Scientist: The target is a YwbE family protein from Methanomicrobiaceae: MPFITGEYGNNKTGIRISANQRNISVLSKIMKRKNKEMTTITDARQRSNITPGILVKIVLKKDQRSGKLTDGKVSEILTNSSYHPHGIKVRLSDGQVGRVKEIS

The starting antibody Fv, numbered sequentially along each chain, is: VH: EVKLEESGGGLVQPGGSMKLSCAASGFTFSDYNMNWVRQSPEKGLEWVAEIGNDPDDPAIYYAESVKERFTILRDDSKSSVYLQMNSLRAEDTGIYYCSRLDRGGGGTRTPWLAVWGAGTTVTVSS VL: DIQMTQSPTSLSASVGETVTITCRTSENIGDDLTWYQQKQGKSPQVLVYNADTLEDGVPSRFSGSGSGTQYSLKINSLQPEDFGTYYCQHAYSDSMTFGGGTKLEIK

Here is the predicted structure of the unmutated complex.
């Protein structure tokens, strides 16, 4: 599933992106997507996209309030199902645990 | 239209129990942390509890004054958050608001309580 | 817990005046500060988040500033609809604490 910039689902303007896109809305930046780069984001909710050794950004349980992301390398995949709507749970090589939001 | 509607308040004796409900509409409920905040003339606004949006392992936070007496719960299938209140005391009296936590883009900005319901009143009195 | 000290507790001012409400914190909270307005009989509404960012739809006569342990909400050219109670709040720690409030009355 491709991600659009911003973790919020609603009308926000989490427009900190490099940005640029259309089935969402025609306007440009809304807009910034015409002739623009299409940003393709590998879907972190699919277990098949995550393997030990890759670099990811996860949300730790304690950071569910802020949405802060933590960088790290996947050591272990903890979600058994092929899909999780909030992201695949992993353990990083430094021992930290959380759900993957971005695959680097 | 984004909306939060609290219910379940009323009069209760000290030591009693009460469960508050908050029904959400107009947004994707499962994307958001939800909060309870109460208000009294003596203390003003007082944050009570927060529940994270992870369906399997939500982060849960309580104000020290209510810890071990109150339980925050959510049911994403009903777009609802609840507050189970036990061992109620006179100082728990107030208007209880349900609120949605919003965050800025980029994931490193501090969050704030962007959407509030109209509140439901709890009176703990003999 | 981080203590939030709001001042003044109450304030009377005339339409057209400029007023400033302050919030001091017992620890450095960076920009984890939000200002809310509550009109009589209504629930709170956010005015400023992240210390200095105005919520959409809030008039530009409102502004927030500060960092560290001292924060201010300034209201230029006060209007009749601005009276009510103003609260600061941090989200820096697990407990989100509100200040004690500032009641703004129009003379």
């Amino acid at each position: 599933m491709p991600f659009i910039t911003g973790e919020y689902g609603n009308n926000k303007t989490g427009i900190r992106i490099s940005a640029n896109q259309r089935n969402i809305s025609v306007l440009s930046k809304i807009m910034k997507r015409k002739n623009k780069e299409m940003t393709t984001i590998t879907d972190a909710r699919q277990r098949s996209n995550i393997t030990p050794g890759i670099l990811v950004k996860i949300v730790l349980k304690k950071d569910q309030r802020s949405g802060k992301l933590t960088d790290g390398k996947v050591s272990e995949i903890l979600t058994n199902s092929s899909y999780h709507p909030h992201g695949i749970k992993v353990r990083l090589s430094d021992g930290q645990v959380g759900r993957v939001k971005e695959i680097s | 239209e984004v909306k939060l509607e609290e219910s379940g308040g009323g009069l209760v004796q000290p030591g009693g129990s009460m469960k508050l409900s908050c029904a959400a509409s107009g947004f994707t409920f499962s994307d958001y942390n939800m909060n309870w905040v109460r208000q009294s003339p003596e203390k003003g606004l007082e944050w009570v509890a927060e529940i994270g949006n992870d369906p399997d392992d939500p982060a849960i936070y309580y104000a020290e004054s209510v810890k071990e007496r109150f339980t925050i719960l959510r049911d994403d299938s009903k777009s609802s958050v609840y507050l189970q209140m036990n061992s109620l005391r006179a100082e728990d009296t107030g208007i209880y608001y349900c609120s949605r936590l919003d965050r800025g883009g980029g994931g490193t900005r501090t969050p704030w309580l962007a959407v509030w319901g109209a509140g439901t009143t709890v009176t703990v009195s003999s | 817990d981080i203590q939030m000290t709001q001042s003044p507790t109450s304030l009377s001012a005339s339409v057209g005046e400029t007023v400033t409400i302050t919030c001091r914190t017992s620890e450095n909270i960076g920009d984890d500060l939000t200002w809310y307005q509550q009109k009589q009989g209504k629930s709170p509404q956010v005015l400023v988040y992240n210390a200095d960012t105005l919520e959409d739809g809030v008039p530009s006569r409102f502004s927030g500033s500060g960092s560290g342990t001292q924060y201010s909400l300034k209201i230029n050219s006060l209007q009749p609809e601005d009276f009510g109670t103003y609260y600061c709040q941090h989200a820096y720690s697990d407990s989100m604490t509100f200040g004690g409030g500032t009641k703004l009355e129009i003379k």

Colleague: All structures and binding outcomes here are predictions, with no measurements behind them.

Scientist: What does heavy-chain N53Y+R103Y+G107E do to affinity?

Colleague: It lowers predicted affinity. The original R103, in CDR-H3, hydrogen-bonds to the backbone of target Q64, R65 and S66, while N53 only grazes the target and G107 makes no lasting contact. The variant has no reliable pose. Losing arginine's hydrogen-bond donors is a plausible cause, but the mutations aren't separated.

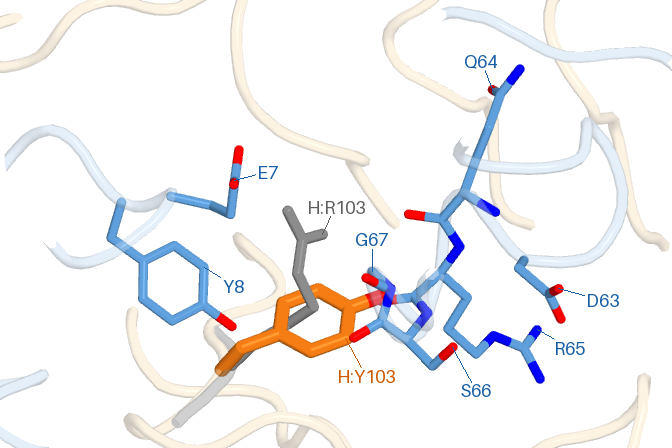
Heavy-chain R103Y overlaid on the earlier pose near target Q64, R65 and S66, with the old side chain gray, the new orange and the target blue. In every panel, a dashed line is a polar contact in that particular model; the discussion ignores those that don't recur across predictions.

Scientist: Can heavy-chain P111V out-bind the baseline?

Colleague: Yes, it is predicted to, and becomes the baseline. Proline and valine both rest against target R65 from CDR-H3, so the contacts don't explain the gain. The pose shifts, perhaps because removing proline's ring frees the loop.

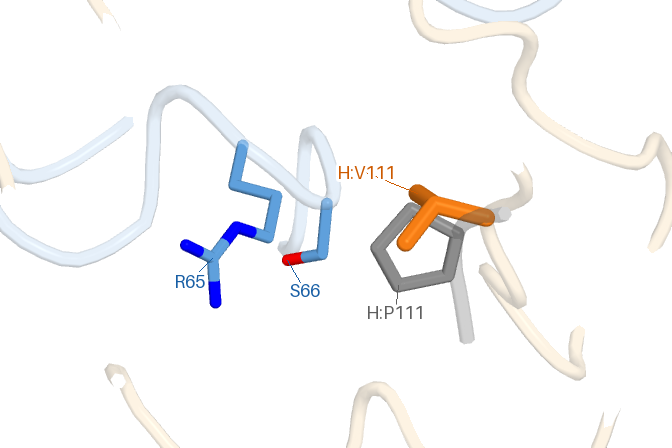
Heavy-chain P111V beside target R65 and S66.

Scientist: Would heavy-chain E50D+D102Q+R103I strengthen the grip?

Colleague: No, the predicted grip is far weaker, and the pose becomes uncertain. In the baseline, E50 in CDR-H2 forms a salt bridge with target R65, while D102 has no stable target contact. Aspartate may be too short for that bridge, and isoleucine cannot supply R103's side-chain hydrogen bonds. Either could matter.

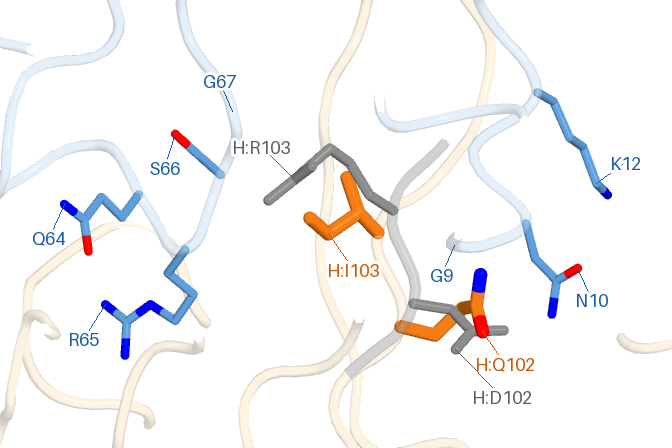
Heavy-chain R103I+D102Q near target N10, Q64, R65 and S66.

Scientist: How does light-chain S93K affect recognition?

Colleague: Predicted recognition is essentially the same, so the baseline stays. Both residues make a backbone hydrogen bond to target R65, which may explain why the side chain matters little. As the pose shifts, light-chain S95 gains such a bond, light-chain D94 loses one, and heavy-chain Y61 leaves that arginine.

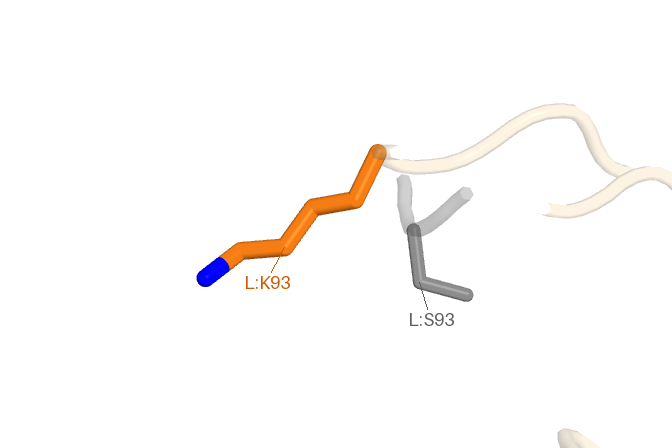
Light-chain S93K, with no target residue near enough to draw.

Scientist: After heavy-chain D31T+D54N+W112D, how well does it bind?

Colleague: Probably far less well, with no dependable pose predicted. Asparagine removes the charge behind the salt bridge from D54, in CDR-H2, to target R99. D31 and W112 have no lasting target contacts, though replacing a large aromatic with aspartate could disrupt CDR-H3 itself.

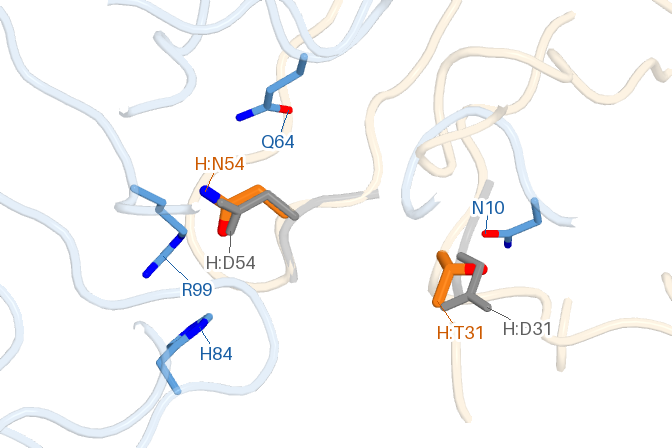
Heavy-chain D54N+D31T overlaid on the earlier pose near target N10, H84 and R99.

Scientist: What do heavy-chain N53Y+R109P and light-chain S95P do to affinity?

Colleague: They raise predicted affinity, and all are carried forward. N53 touches target H86, whereas the larger tyrosine also lies against Q64. P109 keeps the arginine's contact with target S66 but not G67, and light-chain position 95 stays off the target. In the shifted pose, heavy-chain S30 gains a backbone hydrogen bond to target H86, while some other contacts go. Tyrosine's broader surface and proline's stiffness may both help.

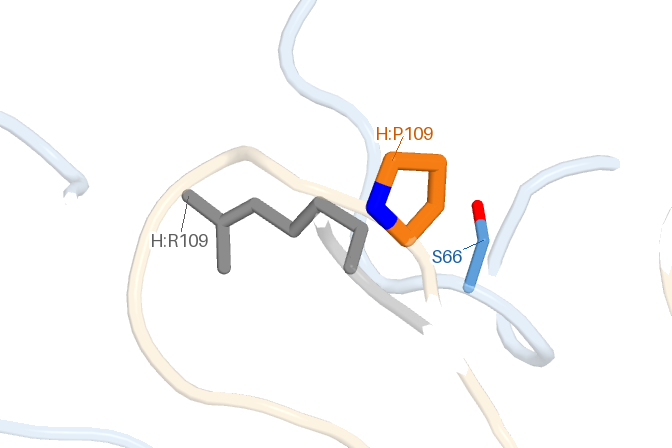
Heavy-chain R109P beside target S66, with the old binder overlaid on the new pose.

Scientist: Can heavy-chain G104T out-bind the baseline?

Colleague: No, it is a predicted tie and isn't kept. The pose moves, but neither residue holds on to the target from this CDR-H3 position.

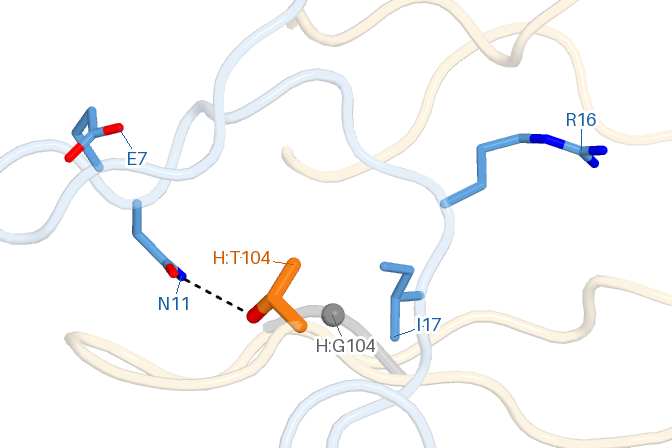
Heavy-chain G104T near target E7, N11, R16 and I17.

Scientist: Would heavy-chain Y53S+D102H+T108D strengthen the grip?

Colleague: No, the modelled grip weakens greatly. Serine trades the ring's packing against target Q64 and H86 for a backbone hydrogen bond to H86. D108 loses threonine's contact with target R16, and position 102 stays off the target. The lost packing may be costly, although position 102 could also affect loop shape.

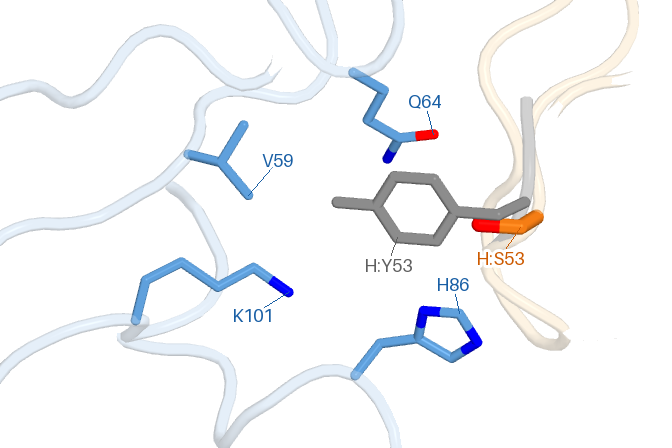
Heavy-chain Y53S near target V59, Q64, H86 and K101.

Scientist: How does heavy-chain L101I affect recognition?

Colleague: Predicted recognition barely changes, so the baseline stands. These similarly sized nonpolar residues both sit against target R65. The pose shifts and heavy-chain V111 reaches target S66, without clear benefit.

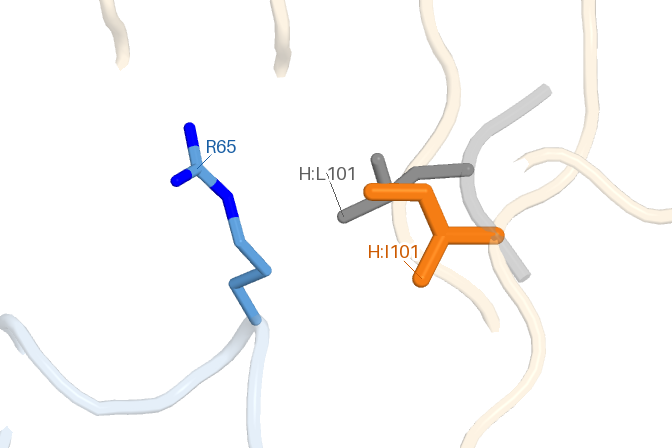
Heavy-chain L101I beside target R65.

Scientist: After heavy-chain L101I+A114G and light-chain Y92K, how well does it bind?

Colleague: Better, by the predictions, making this the baseline. I101 still meets target R65, and the other sites have no stable target contact before or after. Heavy-chain R103 regains a hydrogen bond to the backbone of target S66, and V111 touches that serine, while heavy-chain Y61 and light-chain M96 lose contacts. Since L101I alone ties, its companions presumably contribute, perhaps by repositioning the loops.

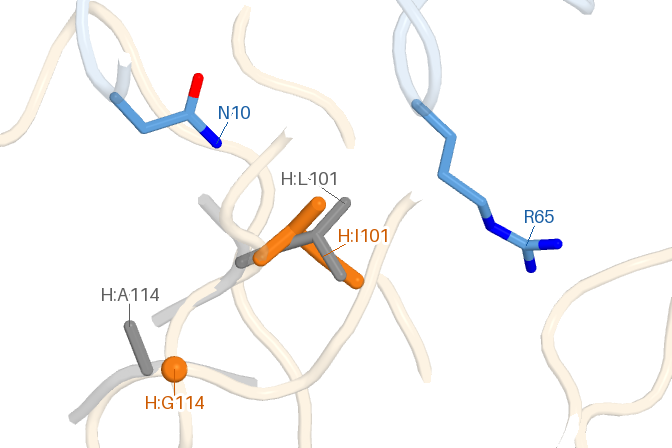
Heavy-chain L101I+A114G near target N10 and R65.

Scientist: What does light-chain E55Q do to affinity?

Colleague: Predicted affinity holds steady, and the mutation isn't kept. E55 in CDR-L2 forms a salt bridge with target K12, which neutral glutamine loses. That bridge seems dispensable, perhaps because water competes for both charges.

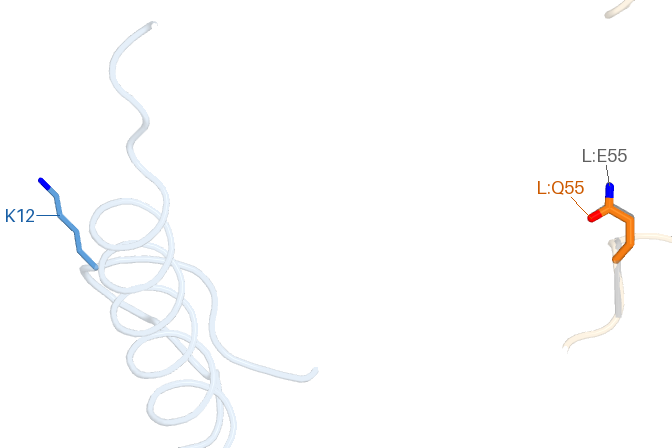
Light-chain E55Q near target K12.

Scientist: Can heavy-chain P55I+G107P+T110V out-bind the baseline?

Colleague: No, the predictions put them level, so the baseline stays. P55 only brushes target H84 and H86, isoleucine loses even that, and the other sites stay clear. Heavy-chain D56 also loses its salt bridge to target R99, apparently tolerably, perhaps because D54 still pairs with it.

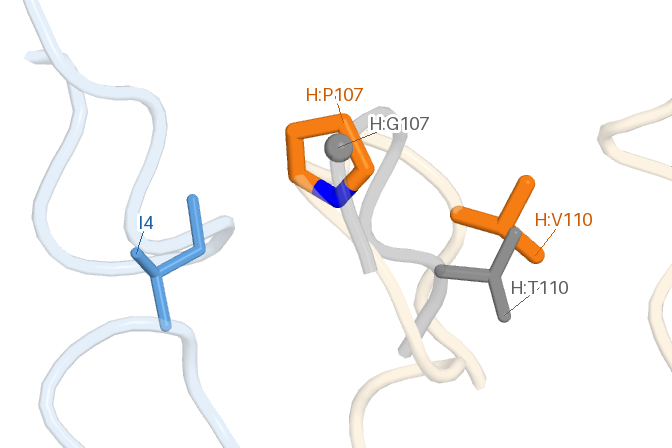
Heavy-chain G107P+T110V near target I4.

Scientist: Would heavy-chain G107P alone strengthen the grip?

Colleague: No, predicted binding stays roughly where it is, and the baseline is unchanged. Glycine has no lasting contact and proline merely grazes target K68. Light-chain M96 returns to target R65 with no evident gain.

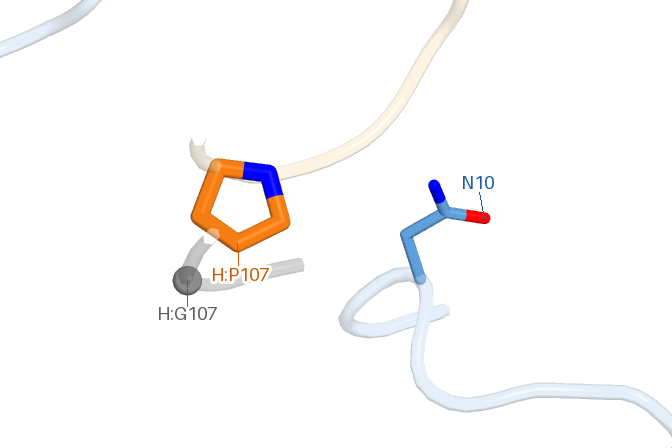
Heavy-chain G107P near target N10.

Scientist: How do heavy-chain G107P+L113F and light-chain E55Q affect recognition?

Colleague: Modelled recognition is much the same, so none is kept. Proline again skims target K68, the bridge to target K12 disappears, and position 113 stays off the target. Light-chain M96 gains contact with target R65 as heavy-chain I101 loses it, possibly an even trade.

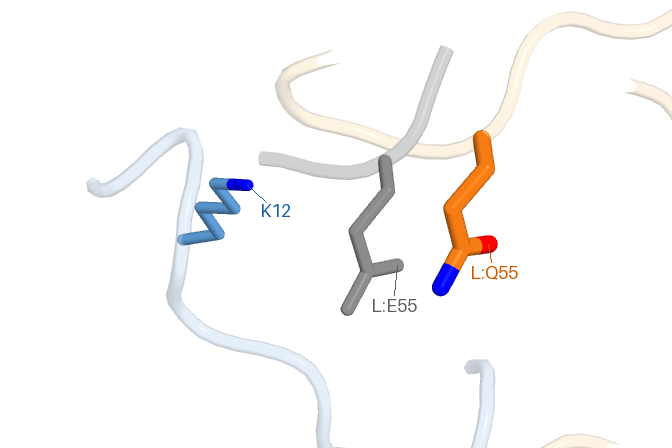
Light-chain E55Q near target K12.

Scientist: After heavy-chain Y32H+Y53N and light-chain S93T, how well does it bind?

Colleague: Less well, the predictions say. Y32 in CDR-H1 hydrogen-bonds to the backbone of target G9 and lies against G9 and N10, all of which histidine loses. Y53 covers target Y8, Q64 and H86, whereas asparagine only skims the last two. Light-chain position 93 grazes target R65 either way. The tyrosine losses are the likely cause, though their shares are unknown.

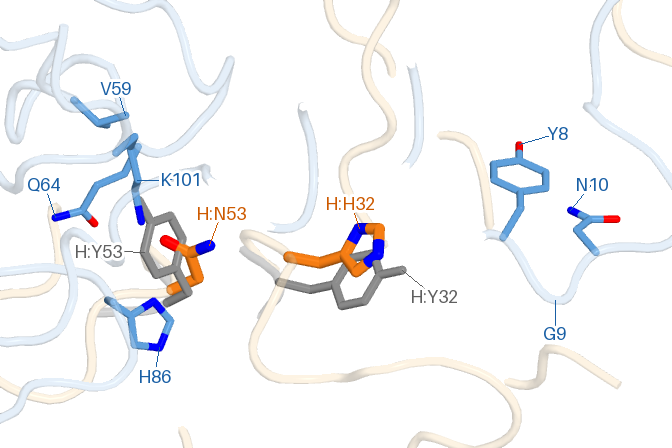
Heavy-chain Y53N+Y32H near target Y8, G9, N10, Q64 and H86.

Scientist: What does heavy-chain G52K+P58R+G105F do to affinity?

Colleague: It sharply lowers predicted affinity, leaving no trustworthy pose. The original residues make only glancing contacts: G52 with target Q64, P58 with K61 and Q64, and G105 with T13. Bulky replacements may crowd the interface or distort the loops, and the added positive charges could repel target K61.

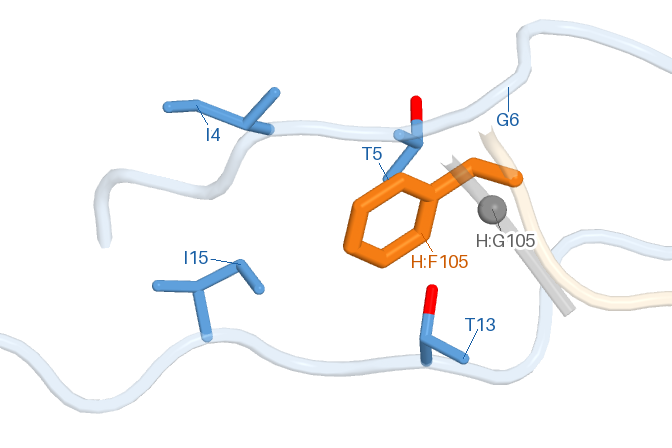
Heavy-chain G105F overlaid on the earlier pose near target I4, T13 and I15.

Scientist: Can heavy-chain Y32F+R100Q and light-chain Y49Q out-bind the baseline?

Colleague: No, the design is predicted to fall short. The pose shifts, and phenylalanine, lacking tyrosine's hydroxyl, leaves target G9 and N10 for I17. Q100 removes a positive charge near target K12 and touches A19 instead, while light-chain position 49 goes from brushing target K12 to brushing R16. Losing Y32's hydrogen bond may outweigh any relief from repulsion, but neither effect is isolated.

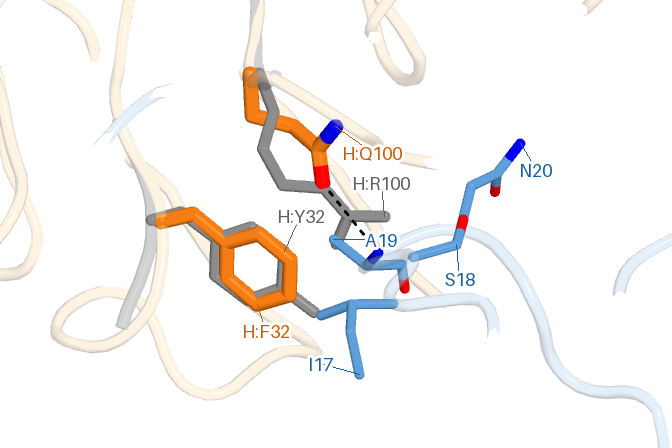
Heavy-chain Y32F+R100Q near target I17 and A19, with the old binder overlaid on the new pose.

Scientist: Which design is best overall?

Colleague: The one carrying heavy-chain N53Y+L101I+R109P+P111V+A114G and light-chain Y92K+S95P. It has a confident pose and is predicted to bind far better than the start: VH: EVKLEESGGGLVQPGGSMKLSCAASGFTFSDYNMNWVRQSPEKGLEWVAEIGYDPDDPAIYYAESVKERFTILRDDSKSSVYLQMNSLRAEDTGIYYCSRIDRGGGGTPTVWLGVWGAGTTVTVSS VL: DIQMTQSPTSLSASVGETVTITCRTSENIGDDLTWYQQKQGKSPQVLVYNADTLEDGVPSRFSGSGSGTQYSLKINSLQPEDFGTYYCQHAKSDPMTFGGGTKLEIK

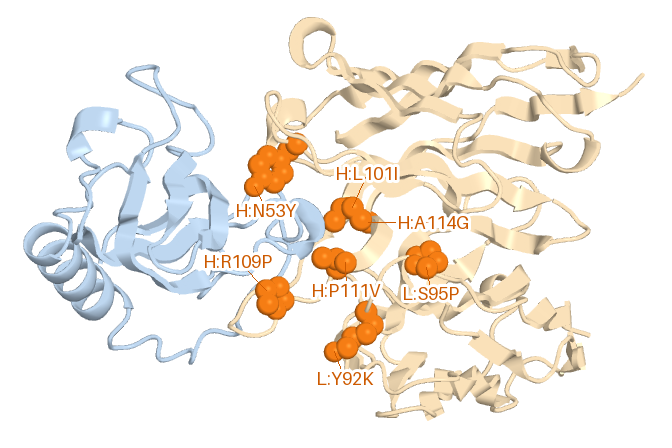
The final complex, with the target pale blue, the binder pale orange and side chains that differ from the start as orange spheres.

Scientist: What does this target want from a binder?

Colleague: The predictions favor acidic partners for its basic residues: heavy-chain E50 and light-chain D94 for target R65, heavy-chain D54 and D56 for target R99, and heavy-chain D57 for target K61 and K89. They also favor compact nonpolar residues at heavy-chain 101, 109 and 111 around target R65 and S66, with heavy-chain R103 hydrogen-bonding to the backbone there. Tyrosine suits heavy-chain 32, against target G9 and N10, and heavy-chain 53, against target Y8, Q64 and H86.

Designs that replace heavy-chain R103 or either tyrosine, shorten E50, neutralize D54 or put bulky positive residues into CDR-H2 all fare worse, so those changes look best avoided, though each comes with other mutations. The bridge to target K12 appears optional, and valine at heavy-chain 111 is the only change predicted to help on its own.